Client: Which surface of this NAD(P)-binding domain-containing protein from Lactobacillaceae does the nanobody cover?

Target: MKVFVIGAHGQVGQQLVQSLLAQGDTVTGGYRDPATQAPAAAPRLISTKLDLDDTIGQMASLFTGQDAVAFAAGSRGKALLRVDLDGAIKAERAAEQAGVQRFVMLSALNAEQPGQWPAALYDYYIAKYYADEWLKRNTQLNYVIVQPGALTNDAGTGKVTLTPAGTAAIPRADVAAAIAAVLHSSLQRTTIKLASGPDLISDVIK

Starting nanobody: DVQLQESGGGLVQAGGSLRLSCAASGSLDDFYVVGWWRQAPGKEREFVARIMGDGSTRLADSVKGRFTISIDSAENTLALQMNRLKPEDTAVYYCFAYDGAYYWGQGTQVTVSS

Here is the predicted structure of the unmutated complex.
Amino acid sequence: MKVFVIGAHGQVGQQLVQSLLAQGDTVTGGYRDPATQAPAAAPRLISTKLDLDDTIGQMASLFTGQDAVAFAAGSRGKALLRVDLDGAIKAERAAEQAGVQRFVMLSALNAEQPGQWPAALYDYYIAKYYADEWLKRNTQLNYVIVQPGALTNDAGTGKVTLTPAGTAAIPRADVAAAIAAVLHSSLQRTTIKLASGPDLISDVIK
Amino acid sequence: DVQLQESGGGLVQAGGSLRLSCAASGSLDDFYVVGWWRQAPGKEREFVARIMGDGSTRLADSVKGRFTISIDSAENTLALQMNRLKPEDTAVYYCFAYDGAYYWGQGTQVTVSS
């Protein structure tokens, strides 16, 4: 499978690139500055410049010929409107314009439930919620929205739950492995909620 | 691993001021959100103030106009200036940071006497 990873330099994005390569995919990583951000050259790894301030047409040209797009970008709060919200929506629209049907969105647990949003993260959740809603309501993409609990930097376990508690957590490595599995799965136009748990990823994401 | 350490708590009379500081082991510029929560005895932890990565701030309605949140980039510290303190501001104040994971300080006690 040919997969374009948006946000390939991010903490989840770097691990997603590695998980996709390990399972035999051809990966194009999008980097704002490939000269400083791209990993060492590797078989089946292509590194390209992607700026989420580019036009939809420019991004669609980058996505042409890909089997899937995965969105794992974030601005670290520096540009919620332009990157986390508008950048995500433009990527969704660019995928449609390029004829790429498979789209995976890295979102946040319970983004569709504003009553559960932490007060300190409210603006972050606004961006995640409305980017998720555009994908669901305004595109025909074969999407999957992945909503992990709180991220950790622990080593991955390869084991998850799809029915997390509201305070649940998950290693970034397992989020990346789960997204890589989702891209190859039969899941269509749905949201999955994700945390550490007892189930092998291969058993629950098919 | 990120470590956060609060300082500047203490006892103050109503109407007084305190300035809390939070030192971080990593750059505060690397987080989506940094800020303050508080917990009064027998109550749930409540939001006080935060700064986003773009420098924008938000304060809880209960402290708006009295508290100011800021970052000193040269010192890599987060500050909470608390003015016109009231007895209901009595709480343990926690510094927090978020980068997809949550990081919390140990807390500093603020006590406002009437």
């Amino acid at each position: 499978m040919k997969v374009f990873v948006i946000g390939a330099h991010g903490q989840v994005g770097q691990q997603l690139v590695q998980s996709l390569l390990a399972q035999g995919d051809t990966v194009t990583g999008g980097y704002r500055d490939p000269a400083t951000q791209a990993p060492a050259a590797a078989p089946r790894l292509i590194s390209t410049k992607l700026d989420l301030d580019d036009t939809i047409g420019q991004m669609a040209s980058l996505f042409t010929g890909q089997d899937a797009v995965a969105f794992a970008a974030g601005s670290r709060g520096k540009a919620l409107l332009r990157v986390d919200l508008d950048g995500a929506i433009k990527a969704e629209r660019a995928a449609e314009q390029a004829g790429v049907q498979r789209f995976v969105m890295l979102s946040a647990l319970n983004a569709e439930q504003p009553g559960q949003w932490p007060a300190a993260l409210y603006d972050y959740y606004i961006a995640k919620y409305y980017a998720d809603e555009w994908l669901k309501r305004n595109t025909q993409l074969n999407y999957v929205i992945v909503q992990p609990g709180a991220l950790t930097n622990d080593a991955g376990t390869g084991k998850v739950t799809l029915t997390p508690a509201g305070t649940a957590a998950i290693p970034r490595a397992d989020v990346a492995a789960a997204i890589a599995a989702v891209l190859h799965s039969s899941l269509q136009r749905t949201t999955i909620k994700l945390a550490s748990g007892p189930d092998l990823i291969s058993d629950v994401i098919k | 691993d990120v470590q956060l350490q609060e300082s500047g708590g203490g006892l103050v009379q109503a109407g007084g001021s305190l300035r809390l500081s939070c030192a971080a082991s990593g750059s505060l510029d690397d987080f989506y959100v940094v800020g303050w929560w508080r917990q009064a005895p027998g109550k749930e932890r409540e939001f006080v103030a935060r700064i986003m990565g773009d420098g924008s701030t938000r304060l809880a309605d209960s402290v708006k106009g009295r508290f100011t949140i800021s970052i000193d980039s040269a010192e890599n510290t987060l500050a909470l200036q608390m003015n016109r303190l009231k007895p209901e501001d009595t709480a343990v104040y926690y510094c927090f940071a978020y980068d997809g994971a949550y990081y919390w300080g140990q807390g500093t006690q603020v006590t406002v006497s009437s």

Consultant: It covers the target's loops around R76 and A120, a strand carrying L151, and helical residues D123, Y124 and R172. Numbering is sequential along each chain, not an antibody scheme. All structures and binding changes here are predicted, not measured. Each design is compared with the reference, the best one so far.

Client: What does V33I/G100D do to affinity?

Consultant: It sharply reduces predicted affinity. In the binder, CDR1's V33 rests against target L121, and CDR3's G100 makes a backbone hydrogen bond with target L151. The variant has no reliable pose, and either swap could be responsible.

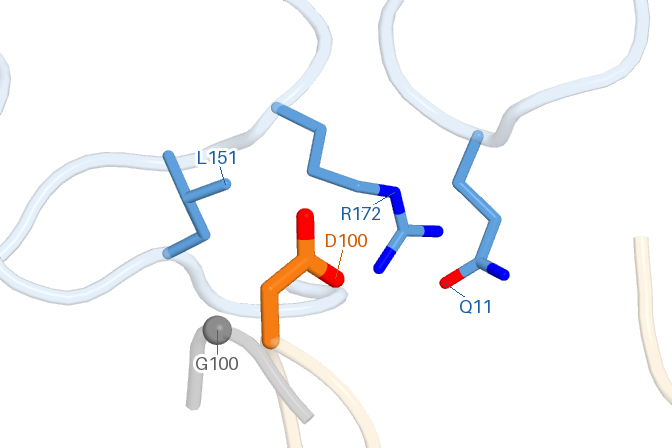
G100D near target Q11, L151 and R172, with the old side chain gray, the new orange and target residues blue. Dashes in these pictures mark polar contacts in a single prediction; the text follows the consensus of the predictions, so the two can differ.

Client: True or false: D29E/R50Y would outperform the reference.

Consultant: False, it is predicted to fall far short, with no dependable placement. CDR1's D29 only grazes target K78, while CDR2's R50 forms a salt bridge with target D123. Tyrosine cannot supply that charge, which may explain the loss.

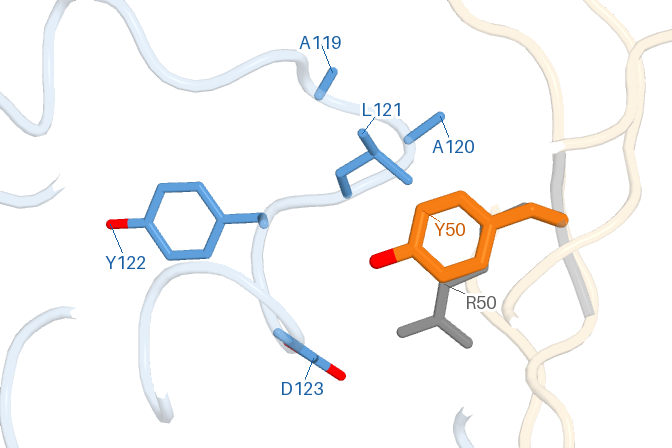
R50Y laid onto the reference pose, near target A120 and D123.

Client: Is the interaction likely to be reinforced by Y32H/G100V?

Consultant: No, likely badly undermined, and the pose becomes uncertain. Histidine shrinks the CDR1 ring lying against target R76 and Y124, while valine adds a branch beside the backbone bond to target L151. Their effects cannot be separated.

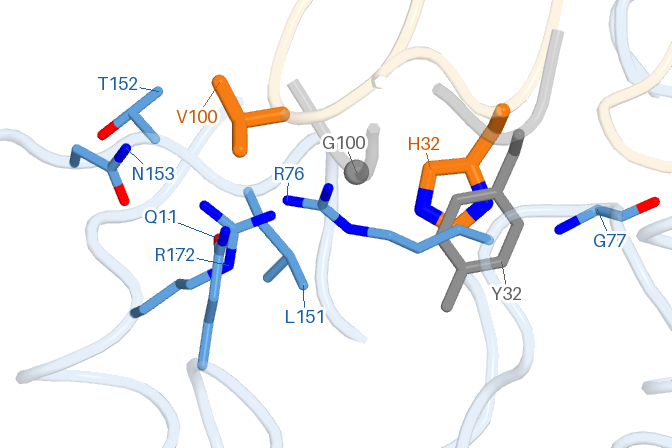
Y32H/G100V near target R76, L151 and R172.

Client: What does G100N do by itself?

Consultant: It greatly lowers predicted affinity and leaves no credible pose. Glycine has no side chain and adopts unusual backbone angles, so I infer that pairing with target L151 needs its small size or flexibility.

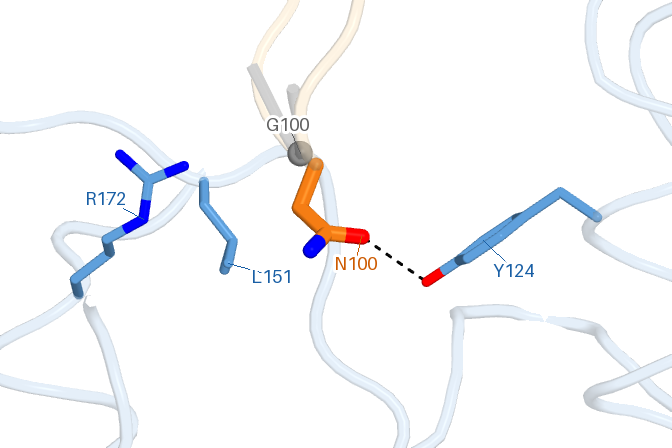
G100N near target Y124, L151 and R172.

Client: True or false: V33A/Y98F would beat the reference.

Consultant: True, it is predicted to bind better, and it becomes the reference. Alanine only brushes target A120 and L121, while CDR3's F98, lacking tyrosine's hydroxyl, keeps target L121 and adds Y124. Binder R50 gains packing and a hydrogen bond to target A120's backbone, and binder Y32 replaces M52 against target L80. The surfaces may settle together better, though neither swap earns sole credit.

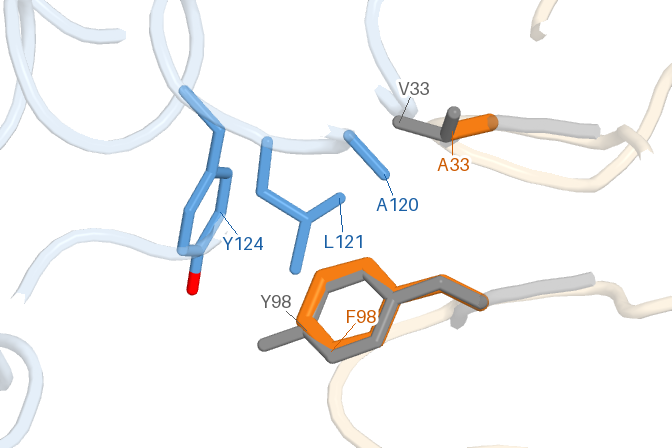
V33A/Y98F near target A120, L121 and Y124.

Client: Is F96Q likely to strengthen the interaction?

Consultant: No, likely to weaken it. F96 in CDR3 sits against target A120, whereas glutamine makes no lasting contact, and framework F47 loses target A119 too. These alanines seem to suit a nonpolar ring better than a polar amide.

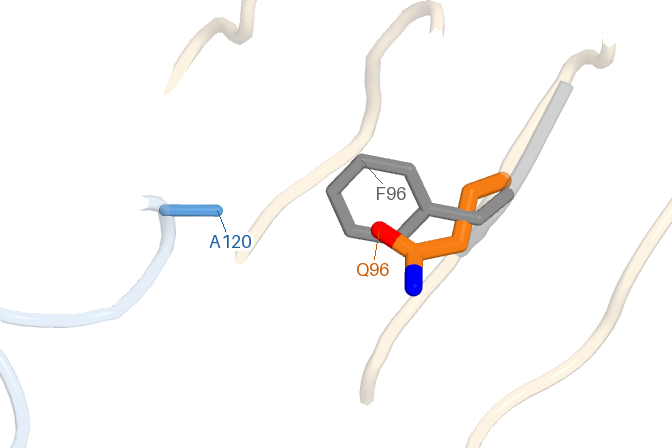
F96Q beside target A120.

Client: How does G100I affect affinity?

Consultant: Predicted affinity drops steeply, and no trustworthy pose remains. A nonpolar side chain fares like polar asparagine, suggesting that space or backbone shape matters more than polarity beside target L151.

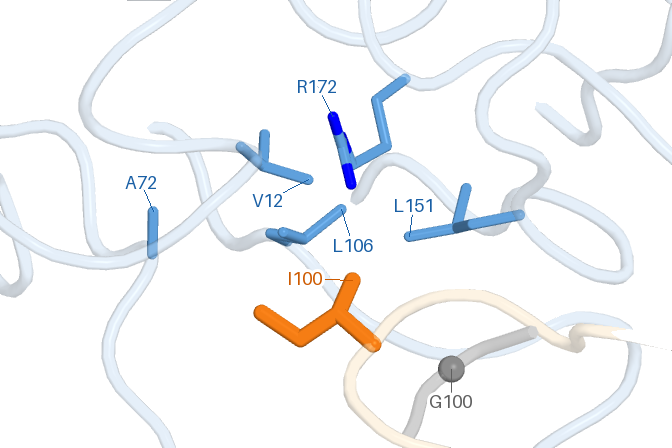
G100I near target V12, L106, L151 and R172.

Client: True or false: D30E/G53D would outperform the reference.

Consultant: False, it is expected to bind far worse and cannot be placed reliably. Glutamate lengthens the CDR1 acid that pairs with target R76. Aspartate adds bulk where CDR2's G53 skims target R76, G77 and K78. Either could disturb the fit.

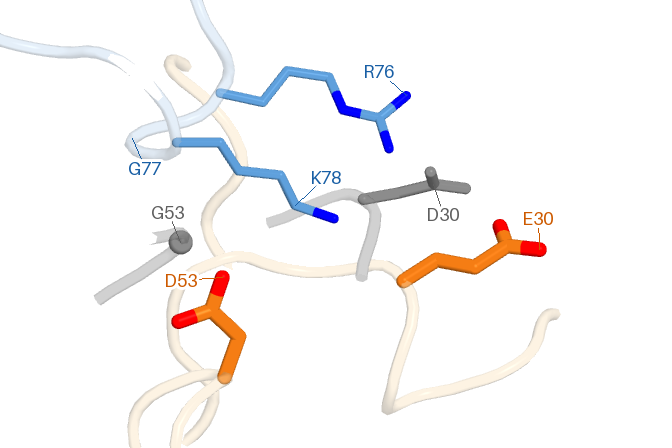
D30E/G53D beside target R76, G77 and K78.

Client: Is D99E likely to reinforce binding?

Consultant: No, likely to damage it severely, leaving the pose unresolved. CDR3's D99 hydrogen-bonds to target Q11 and holds target R172 through a salt bridge and a backbone hydrogen bond. Glutamate keeps the charge but is a carbon longer, so exact reach apparently matters.

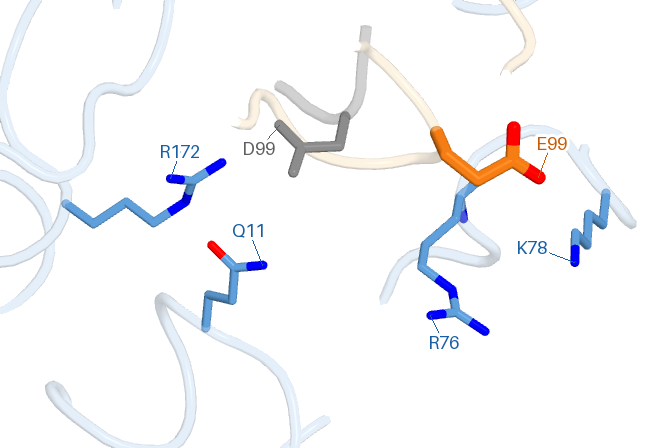
D99E near target Q11 and R172.

Client: What does F31L/Y32M/F98Y do to affinity?

Consultant: It raises predicted affinity, giving a new reference. CDR1's residue 31 still just brushes target R76. Methionine keeps target R76 and Y124 but gives up tyrosine's packing on G74, G77 and L80 and its hydrogen bonds to D84 and the S75 and R76 backbone. Restored Y98 keeps target L121 but loses Y124. Binder D29 also loses a salt bridge to target K78, and binder Y102 leaves target L121. These contact losses do not explain the gain.

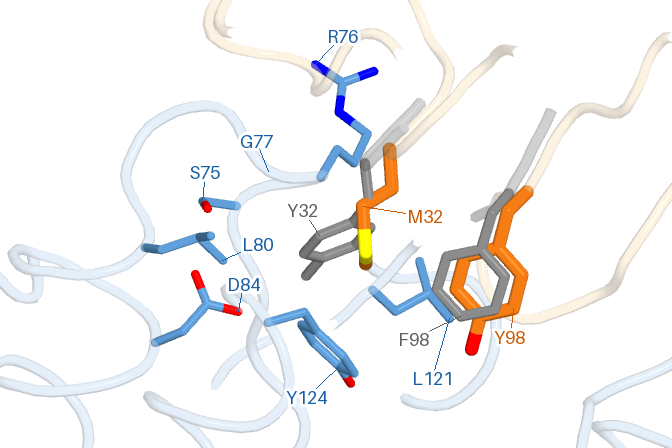
Y32M/F98Y near target R76, D84, L121 and Y124.

Client: True or false: G53V/Y98E would surpass the reference.

Consultant: False, its predicted binding is much poorer, without a convincing pose. Valine may crowd the spot where binder G53's backbone now hydrogen-bonds to target K78. Glutamate puts a charge where a ring covered nonpolar target L121. Both could hurt.

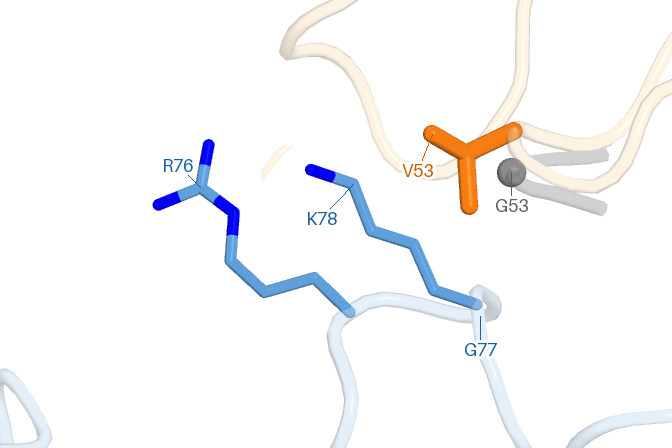
G53V beside target R76, G77 and K78.

Client: Is D54I/D99T likely to strengthen the interaction?

Consultant: No, likely to weaken it greatly, and its placement is doubtful. CDR2's D54 pairs backbones with target G77 and lies against K78, a polar setting for isoleucine. Threonine cannot reproduce D99's salt bridge with target R172, though that swap is not isolated.

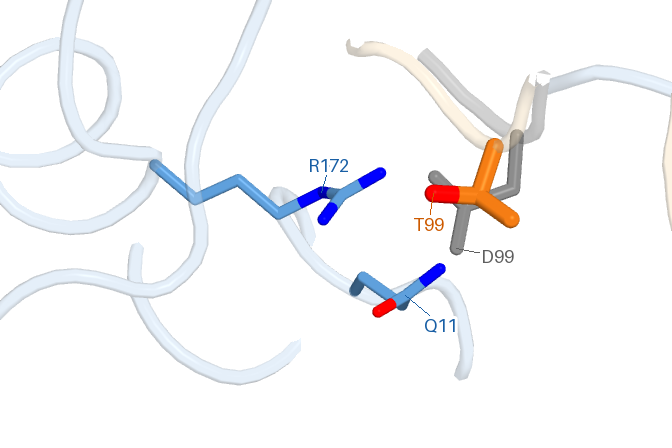
D99T laid onto the reference pose, near target Q11 and R172.

Client: What does G53W/Y98W/G100F do to affinity?

Consultant: It cuts predicted affinity heavily, with no reliable pose. Large rings replace both glycines that hydrogen-bond to target K78 and L151, and the ring against target L121 grows. Crowding is plausible, but no single swap can be blamed.

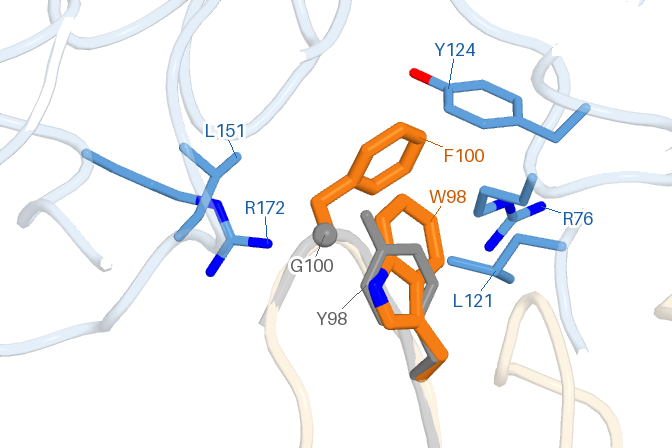
Y98W/G100F laid onto the reference pose, near target L121, Y124 and L151.

Client: True or false: M32I would outperform the reference.

Consultant: True, it is predicted to bind better and takes over as reference. Isoleucine keeps methionine's contacts with target R76 and Y124, while framework W37 regains target A120 and CDR3's Y102 regains target L121. The stiffer, branched side chain may help seat the wider interface.

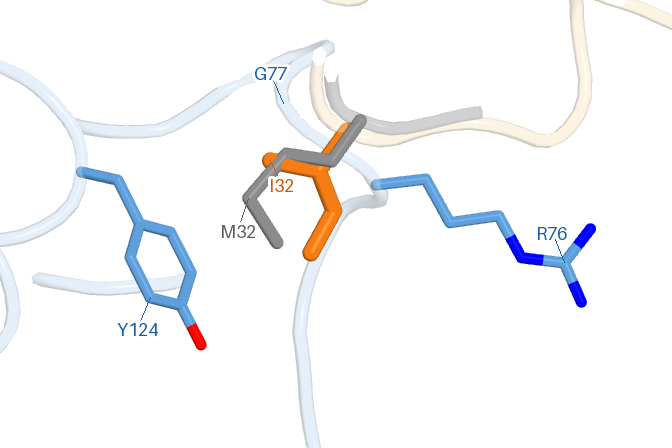
M32I near target R76, G77 and Y124.

Client: Is D29E/G100W likely to reinforce the interaction?

Consultant: No, likely to undermine it badly, with the pose left unclear. Binder D29 now holds target K78 by a salt bridge and a backbone hydrogen bond, and glutamate changes its reach. Tryptophan beside target L151 could suffice to explain the loss, given the smaller single swaps there.

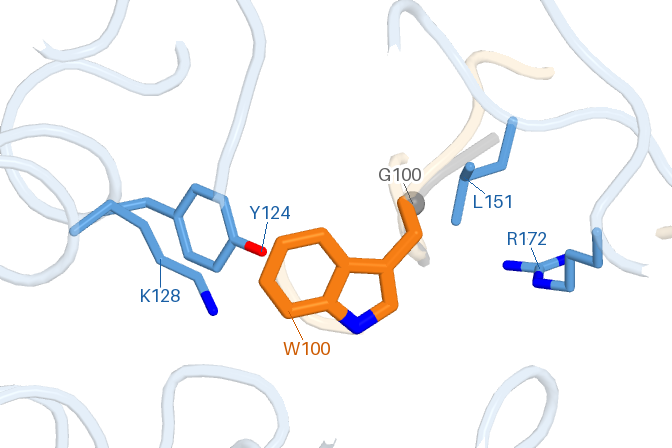
G100W laid onto the reference pose, near target Y124, L151 and R172.

Client: What does D30E/G53E/Y102K do to affinity?

Consultant: It reduces predicted affinity drastically, and no dependable pose emerges. The acid facing target R76 lengthens, the glycine beside target G77 gains a side chain, and charged lysine replaces a ring covering target L121 and A150. Their shares are unknown.

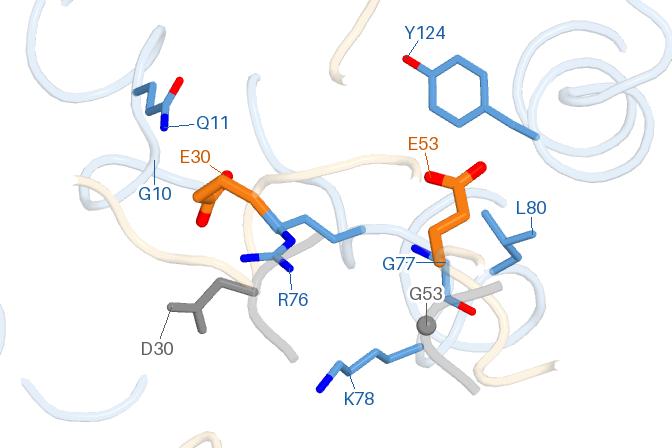
D30E/G53E near target R76, G77 and K78.

Client: Which design comes out best overall?

Consultant: The one from M32I, carrying F31L/Y32I/V33A relative to the start. It is predicted to bind far better than the starting nanobody, with a confidently modelled interface.

Final nanobody: DVQLQESGGGLVQAGGSLRLSCAASGSLDDLIAVGWWRQAPGKEREFVARIMGDGSTRLADSVKGRFTISIDSAENTLALQMNRLKPEDTAVYYCFAYDGAYYWGQGTQVTVSS

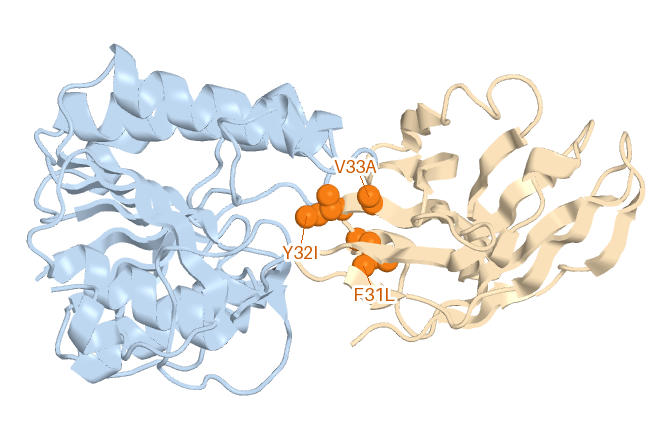
The final complex, with the target pale blue, the binder pale orange and side chains that differ from the start as orange spheres.

Client: So what does this target want from a binder?

Consultant: The predictions favor complementary charges around a nonpolar patch. Binder D29, D30 and D99 meet target K78, R76 and R172, while binder R50 and R58 meet target D123. Binder aromatics W37, F47, F96, Y98 and Y102 cover the target's A119 to L121 loop. At binder position 32, isoleucine is preferred to methionine against target R76 and Y124, and a small alanine is accommodated at 33. Binder D54 and G100 pair backbones with target G77 and L151.

The predictions argue most directly against a side chain at binder position 100, a longer acid at 99 and polar glutamine at 96. Replacing binder G53, lengthening D29 or D30, and removing R50's charge also look unfavorable, but that evidence comes only from combined swaps.